User: The target is FeoA: MSTVTVEQLLPGTSGIISSIQGEPAIRRRLMEMGVLPGSEITLMKWAPLGDPAECNIRGYKLSLRRAEAALITVEPKKGK
The starting antibody Fv, numbered sequentially along each chain: VH: EVQLVESGGGLVKPGGSLKLSCAASGFTFSKHNMSWVRQTPEKRLEWVAMIPYDGSDTYYPDSVKGRFTISRDNAKNTLYLQMSSLRSEDTAMYYCAREKPAGALDYWGQGTLVTVSA VL: DIQMTQSPASQSASLGESVTITCLASQTVGLNLAWYQQKPGKSPQLLIYAADLLKDGVPSRFSGSGSGTKFSFKISSLQAEDFVSYYCQQDLNWVSTFGGGTKLEIK

This is the structural model for those sequences.
């Protein structure tokens, strides 16, 4: 599959956002935080307990809960 | 109230240098990416520099790369643009602008005029 | 660089009419597109970001649409204060570019 969710990225890897799933209010909130189709998002690391994740988008650090990360579909960038 | 106040503009000869400042207030400066945008006498808008909130990197278009340097001092809530090797085509009103996380520039200063003329 | 082609460069219209301004991107920018208004002697002001989201306080007669490479900006029921200049901006990734602008003039 050429697309995955942000939740499915390996830590330290990036993807180009293709779509955002979920209810309109959640989608709008993610967009306000910089999660826009066409933008690059990097999954930096998961917190020690496995949630939330620290991501980077447009130079900003963004904290996403696992459920939120699962709503963001990306095309992974080649990490190698 | 968000305020951005540019200063340091003026008349300079080709090949000269000038340093612009932008004083920020009314928001947490250290949490926002910042840009400089210029408007030419022909009213064209041109982005000329961007710096992330933590100053970790800097970005420029080819037209100014190597000649302009954006920097910030988060302790002083101040953004800077060091311009060197100035050319007549650099004549413009220079605006300091704040970036939204969703992109776009939601607050702009009133600008400072730079005129490059022999 | 992604080039933004904004049209028309100039548009005449009457009070109460609607106008549409178009921006074309040379490659996809997704939803990373903004619209600005600039009144004479003032700095640009953000109206719309993320292609179709109105900035708080912007009247609902302004709207945006589109994605990818083609974007539209519409003003419904033109008011006297709307006869000024408008610009689009793409800001995909780190490099941003503006359209050439549209001056809206009263008939």
């Amino acid at each position: 599959m050429s697309t995955v969710t942000v939740e499915q990225l390996l830590p330290g890897t990036s993807g180009i956002i293709s779509s955002i799933q979920g209810e309109p209010a959640i989608r709008r909130r993610l967009m306000e935080m910089g999660v826009l189709p066409g933008s690059e998002i990097t999954l930096m690391k998961w917190a020690p307990l496995g949630d939330p994740a620290e991501c980077n988008i447009r130079g900003y650090k963004l904290s996403l809960r696992r459920a939120e990360a699962a709503l963001i579909t990306v095309e992974p960038k080649k990490g190698k | 109230e968000v305020q951005l106040v540019e200063s340091g503009g003026g008349l300079v000869k080709p090949g000269g240098s000038l340093k612009l400042s932008c004083a920020a207030s009314g928001f947490t400066f250290s949490k926002h990416n910042m840009s400089w945008v210029r408007q030419t006498p022909e009213k064209r808008l041109e982005w000329v520099a961007m710096i992330p909130y933590d100053g970790s990197d800097t970005y420029y278009p080819d037209s100014v790369k190597g000649r302009f340097t954006i920097s910030r001092d988060n302790a002083k809530n101040t953004l800077y643009l060091q311009m060197s090797s100035l050319r007549s085509e650099d004549t413009a009103m220079y605006y300091c602008a704040r970036e939204k996380p969703a992109g776009a520039l939601d607050y702009w200063g009133q600008g400072t005029l730079v005129t490059v003329s022999a | 660089d992604i080039q933004m082609t904004q049209s028309p460069a100039s548009q005449s219209a009457s009070l109460g009419e609607s106008v549409t301004i178009t921006c074309l991107a040379s490659q996809t920018v997704g939803l990373n597109l903004a619209w600005y208004q600039q009144k004479p002697g003032k700095s640009p002001q953000l109206l719309i970001y993320a292609a179709d989201l109105l900035k708080d306080g912007v009247p609902s007669r302004f709207s945006g649409s589109g994605s990818g490479t083609k974007f539209s900006f519409k003003i419904s029921s033109l008011q006297a204060e709307d006869f000024v200049s408008y610009y689009c901006q793409q800001d995909l990734n780190w490099v941003s570019t503006f359209g050439g602008g549209t001056k809206l003039e009263i008939k």
None of these binders has been made or tested, so all structures and binding effects are predictions.

Heavy Asn33 in CDR-H1 hydrogen-bonds to target Arg58 and Tyr60; light Asn32 in CDR-L1 bonds to target Pro37, Ser39 and Arg58. With heavy Asn33Trp and light Asn32Asp, does the binder hold on any differently?

Model: Yes, it is predicted to hold far less well. The mutant cannot be placed reliably, so its contacts are unknown. Tryptophan may crowd the interface, and aspartate cannot donate side-chain hydrogen bonds, but neither can be blamed individually.

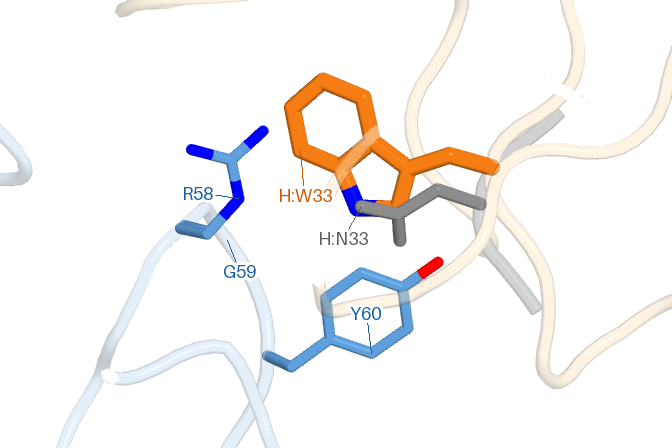
Heavy Asn33Trp near target Arg58, Gly59 and Tyr60, with the old side chain gray, the new orange and the target blue. Each close-up shows one of several predicted models, with close polar atoms joined by dashes; a bond that most other predictions lack is treated as absent in the text.

User: Light Leu54 in CDR-L2 grazes target Arg28. Does Leu54Gln damage binding?

Model: It doesn't; predicted binding is stable. Glutamine makes no lasting contact, so this position probably contributes little.

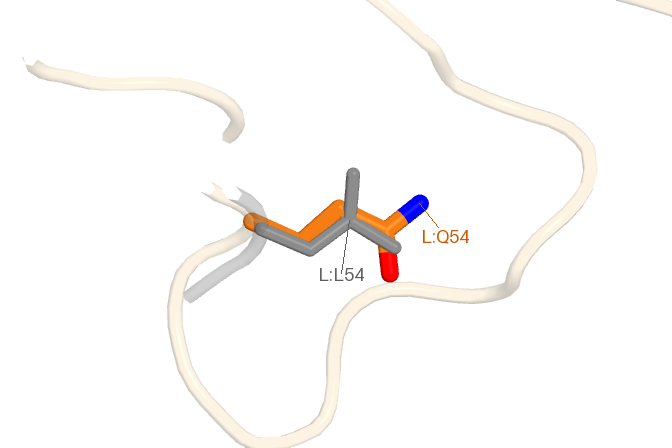
Light Leu54Gln, with no target residue near enough to draw.

User: Light Leu31 lies against target Pro37, their backbones hydrogen-bonded, and light Ala50 meets target Leu36. True or false: with Leu31Glu and Ala50Val, binding falls below the best design so far.

Model: True, predicted binding is far weaker. Valine still meets Leu36, but glutamate only brushes target Met31 and Pro37, and light Asn32 loses Leu36 and Pro37. This nonpolar loop may tolerate charge or extra bulk poorly.

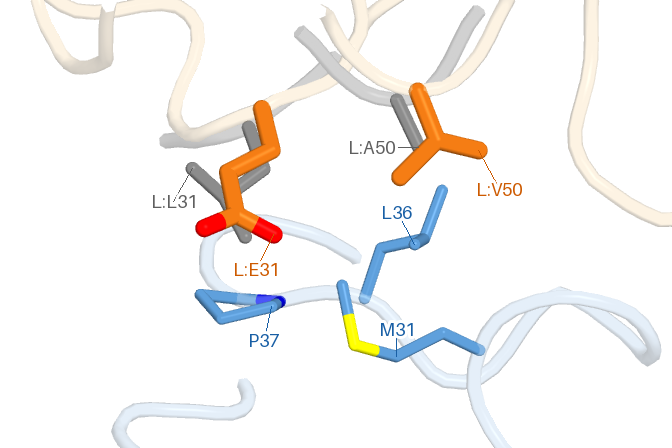
Light Leu31Glu and Ala50Val near target Met31, Leu36 and Pro37.

User: Heavy Lys100 in CDR-H3 skims target Glu32 and Tyr60. Does Lys100Arg change the hold?

Model: Yes, the predicted hold weakens. Arginine makes the same faint contacts, while heavy Ala102 and light Tyr49 lose interactions with target Glu32. The larger charged group may unsettle its neighbors.

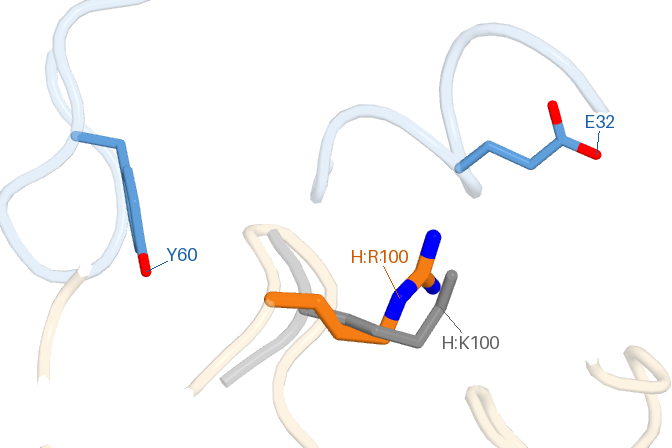
Heavy Lys100Arg near target Glu32 and Tyr60.

User: Heavy Pro101 and Ala102 rest on target Met33 and Glu32, respectively, in a helix. Do Pro101Asn and Ala102Tyr harm binding?

Model: They do; predicted binding suffers. Asparagine bonds to the Met33 backbone and tyrosine reaches target Glu32 and Gly34, but light Asp91 loses its salt bridge to target Arg58, and light Tyr49 its bond to Glu32. Losing proline's rigidity or adding a ring could reshape CDR-H3.

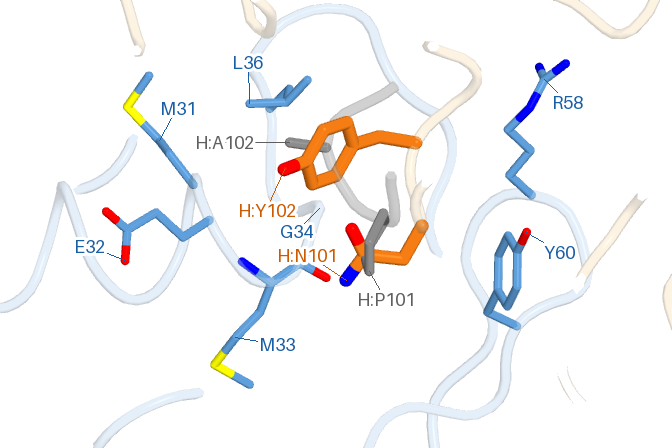
Heavy Pro101Asn and Ala102Tyr near target Glu32, Met33, Gly34 and Tyr60.

User: Light Asn32 bonds to target Pro37, Ser39 and Arg58, and light framework Tyr49 to target Glu32. True or false: Asn32Leu with Tyr49Met lowers binding.

Model: True, the mutant is expected to bind less well. Leucine lies against target Leu36 and Gly38, and methionine hardly reaches Glu32. Neither replaces the lost hydrogen bonds, a likely cause.

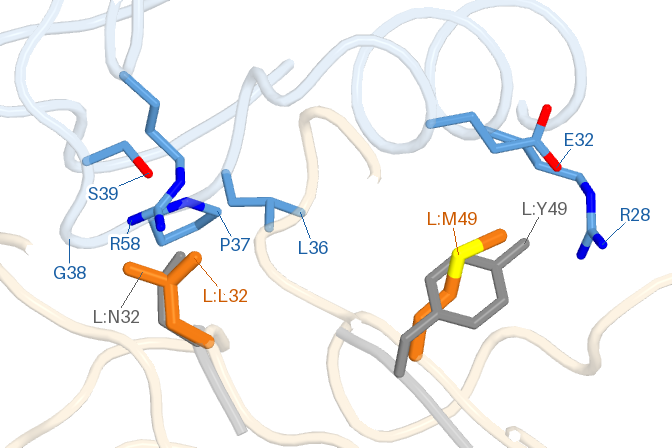
Light Asn32Leu and Tyr49Met near target Glu32, Leu36, Gly38 and Ser39.

User: If light Asn32, with those same bonds, changes alone through Asn32Phe, does the hold differ?

Model: Yes, it is predicted to loosen. The ring contacts target Leu36, Ser39 and Arg58, and heavy Pro101 and light Leu92 gain backbone bonds to Arg58. These apparently cannot make up for asparagine's polar contacts.

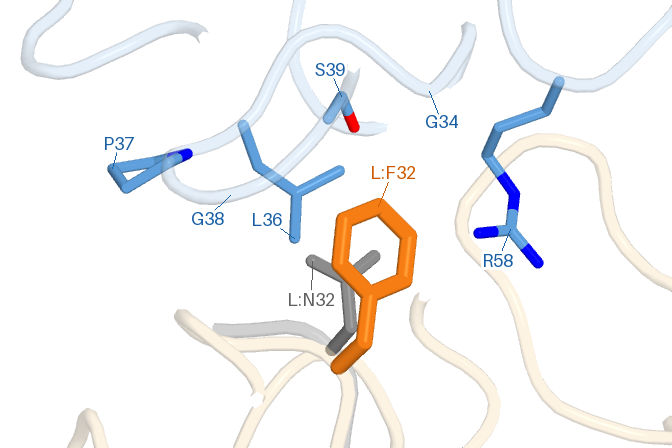
Light Asn32Phe near target Leu36, Pro37, Ser39 and Arg58.

User: Heavy Ala102 sits against target Glu32. Does Ala102Lys impair binding?

Model: It does; predicted binding drops sharply. Lysine reaches target Gly34, Ile57 and Arg58 instead, and heavy Pro101 loses target Met33. Its length and its positive charge beside Arg58 probably both hurt.

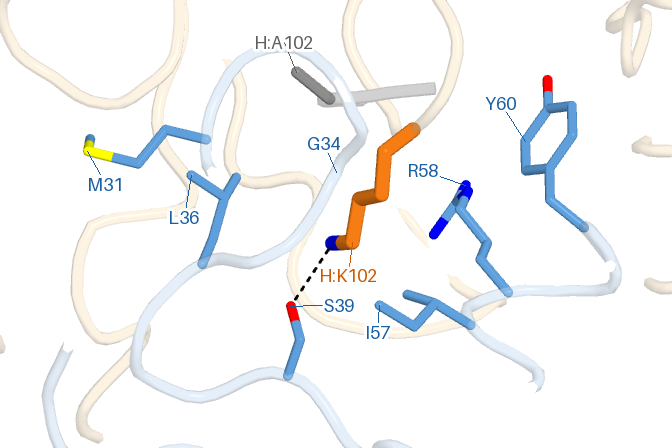
Heavy Ala102Lys near target Gly34, Ile57 and Arg58.

User: Heavy Ala102 meets target Glu32, and light Trp94 in CDR-L3 covers target Arg58 and Gly59. True or false: Ala102Thr with Trp94Tyr weakens binding.

Model: False; predicted binding improves, making this the best design so far. Threonine settles against target Leu36, while tyrosine stays on Arg58 and bonds to the Gly59 backbone. Light Asn93 gains a backbone bond to Arg58, though light Asn32's bond and Asp91's salt bridge to it disappear. Compact threonine may fit where longer side chains do not, but the credit cannot be divided.

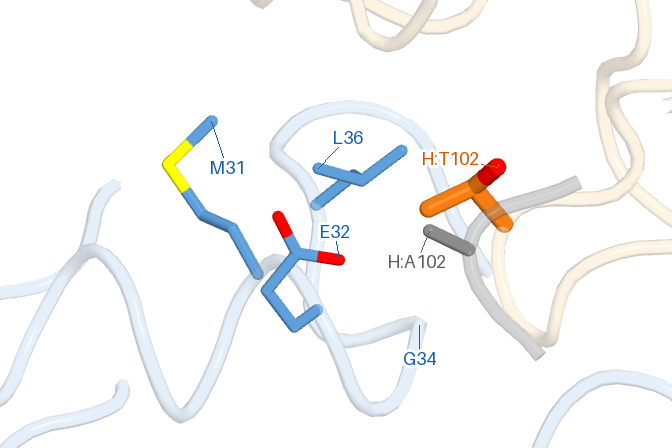
Heavy Ala102Thr near target Met31, Glu32, Gly34 and Leu36.

User: On that new background, heavy His32 just brushes target Tyr60. Does His32Phe alter the hold?

Model: Not really; the prediction is about the same, so histidine stays. Heavy Glu99 regains a backbone bond to Tyr60, but phenylalanine remains peripheral, which may explain the result.

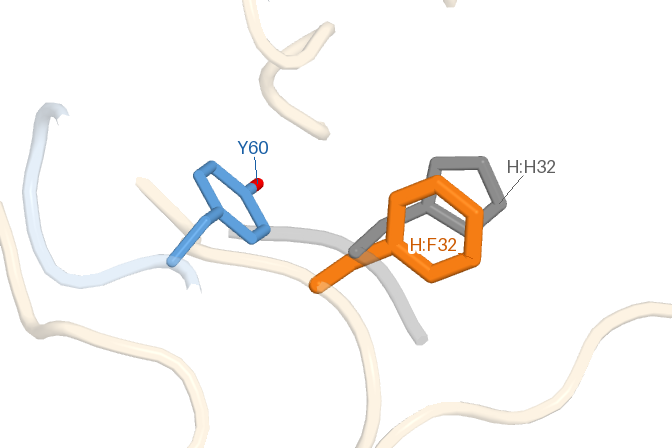
Heavy His32Phe near target Tyr60.

User: Heavy Asn33 bonds to the target's Arg58 backbone and lies against Tyr60, bonding to it through its own backbone. Does Asn33His damage binding?

Model: It doesn't; predicted binding improves, and this becomes the best design so far. Histidine keeps those interactions and adds contact with target Gly59, as does light Tyr94. Its small polar ring seems to cover the backbone that glycine leaves exposed while still hydrogen-bonding.

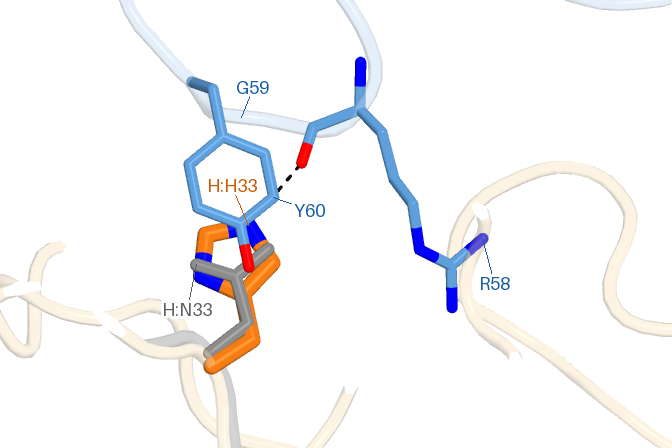
Heavy Asn33His near target Arg58, Gly59 and Tyr60.

User: Heavy His32 grazes target Tyr60, and heavy Pro52 in CDR-H2 has no consistent contact. True or false: His32Phe with Pro52Met reduces binding.

Model: False; it is predicted to bind about as well, and neither substitution is kept. Phenylalanine again skims Tyr60. Methionine reaches target Gly59 as light Tyr94 loses that packing, perhaps an even trade.

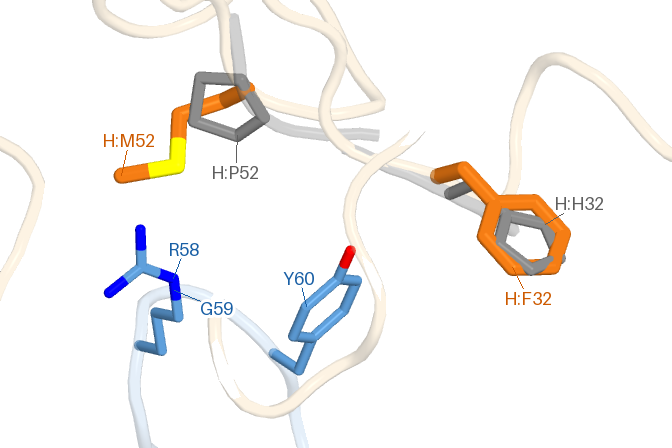
Heavy His32Phe and Pro52Met near target Arg58, Gly59 and Tyr60.

User: Light Asn32 now bonds to target Pro37 and Ser39, and light Tyr49 to target Glu32. Do Asn32Leu and Tyr49Lys shift the hold?

Model: Yes, the modelled hold weakens. Lysine forms a salt bridge with Glu32, but heavy Lys100 loses the one it had there. Leucine touches target Leu36, Gly38, Ser39 and Arg58 without hydrogen-bonding. The bridge seems merely relocated, leaving the lost bonds uncompensated.

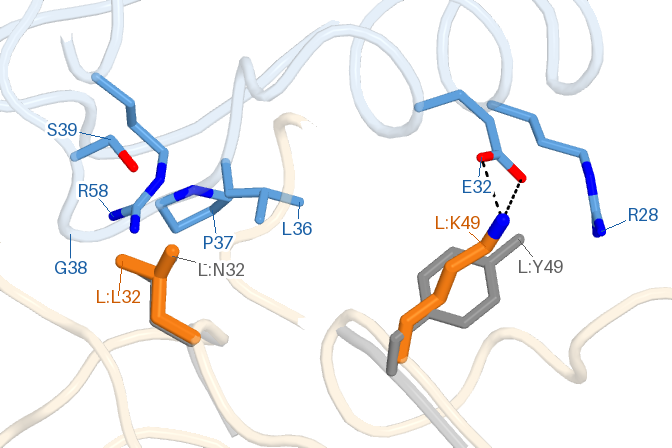
Light Asn32Leu and Tyr49Lys near target Glu32, Leu36, Ser39 and Arg58.

User: Light Tyr94 lies over target Arg58 and Gly59, bonding to the latter's backbone. Is Tyr94Asn harmful to binding?

Model: It isn't; predicted binding holds steady, and tyrosine stays. Asparagine scarcely reaches Arg58, so the ring's contacts seem dispensable. That hints that heavy Thr102 drove the earlier paired gain, without proving it.

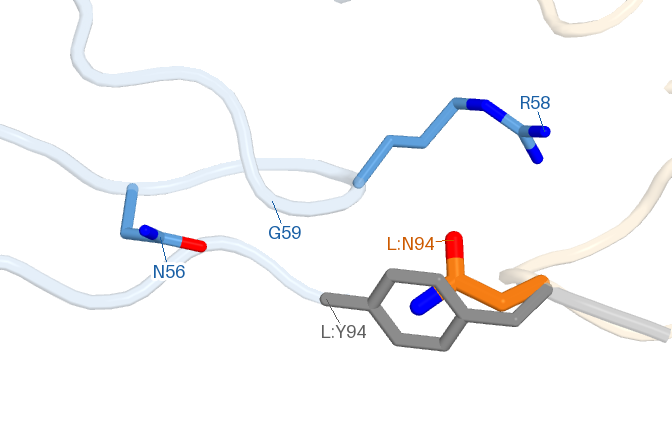
Light Tyr94Asn near target Asn56, Arg58 and Gly59.

User: Heavy Lys31 brushes target Tyr60, while heavy His33 engages target Arg58, Gly59 and Tyr60. True or false: Lys31His with His33Ser binds less well than the best design so far.

Model: True, far less well in the prediction. Heavy His31 remains marginal. Serine bonds to Tyr60 but loses Arg58 and Gly59; its short reach is the likelier cause, though neither substitution is isolated.

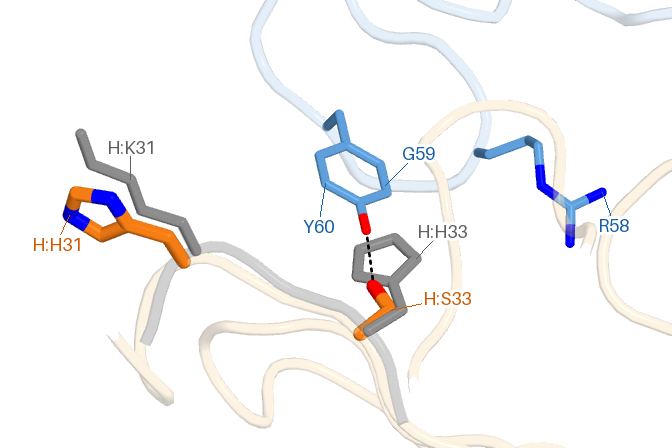
Heavy Lys31His and His33Ser near target Arg58, Gly59 and Tyr60.

User: Which design is best overall?

Model: The one with heavy Asn33His, heavy Ala102Thr and light Trp94Tyr. Its interface is confidently modelled, and it is predicted to bind far better than the start.
Its sequence: VH: EVQLVESGGGLVKPGGSLKLSCAASGFTFSKHHMSWVRQTPEKRLEWVAMIPYDGSDTYYPDSVKGRFTISRDNAKNTLYLQMSSLRSEDTAMYYCAREKPTGALDYWGQGTLVTVSA VL: DIQMTQSPASQSASLGESVTITCLASQTVGLNLAWYQQKPGKSPQLLIYAADLLKDGVPSRFSGSGSGTKFSFKISSLQAEDFVSYYCQQDLNYVSTFGGGTKLEIK

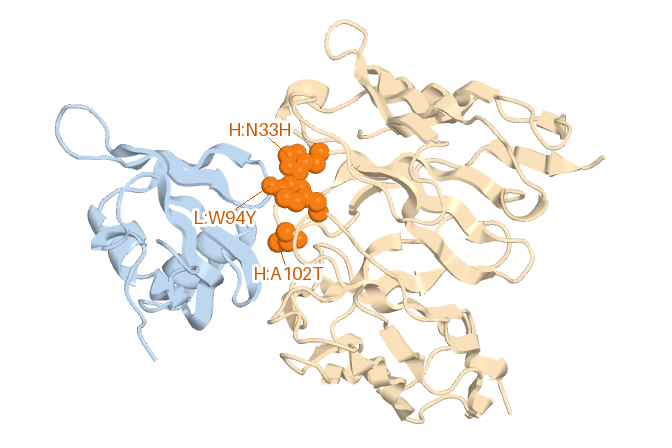
The final complex, with the target pale blue, the binder pale orange and the substituted side chains as orange spheres.

User: What does FeoA want from a binder?

Model: Along target Arg58 to Tyr60, the predictions favor a medium-sized hydrogen-bonding side chain at heavy 33, with histidine ahead of asparagine, while heavy Glu99 pairs with Arg58. Along target Leu36 to Ser39, they favor light Asn32's amide, supported by nonpolar light Leu31 and Ala50 and compact, uncharged heavy Thr102. At target Glu32 and Met33, they favor keeping light Tyr49 and heavy Lys100 and Pro101.

They disfavor trading light Asn32's hydrogen bonds for hydrophobic bulk, lysine at heavy 102 and arginine at heavy 100. Paired substitutions also caution against very large or small residues at heavy 33 and a negative charge at light 31. Heavy 32 and 52 and light 54 and 94 appear more forgiving.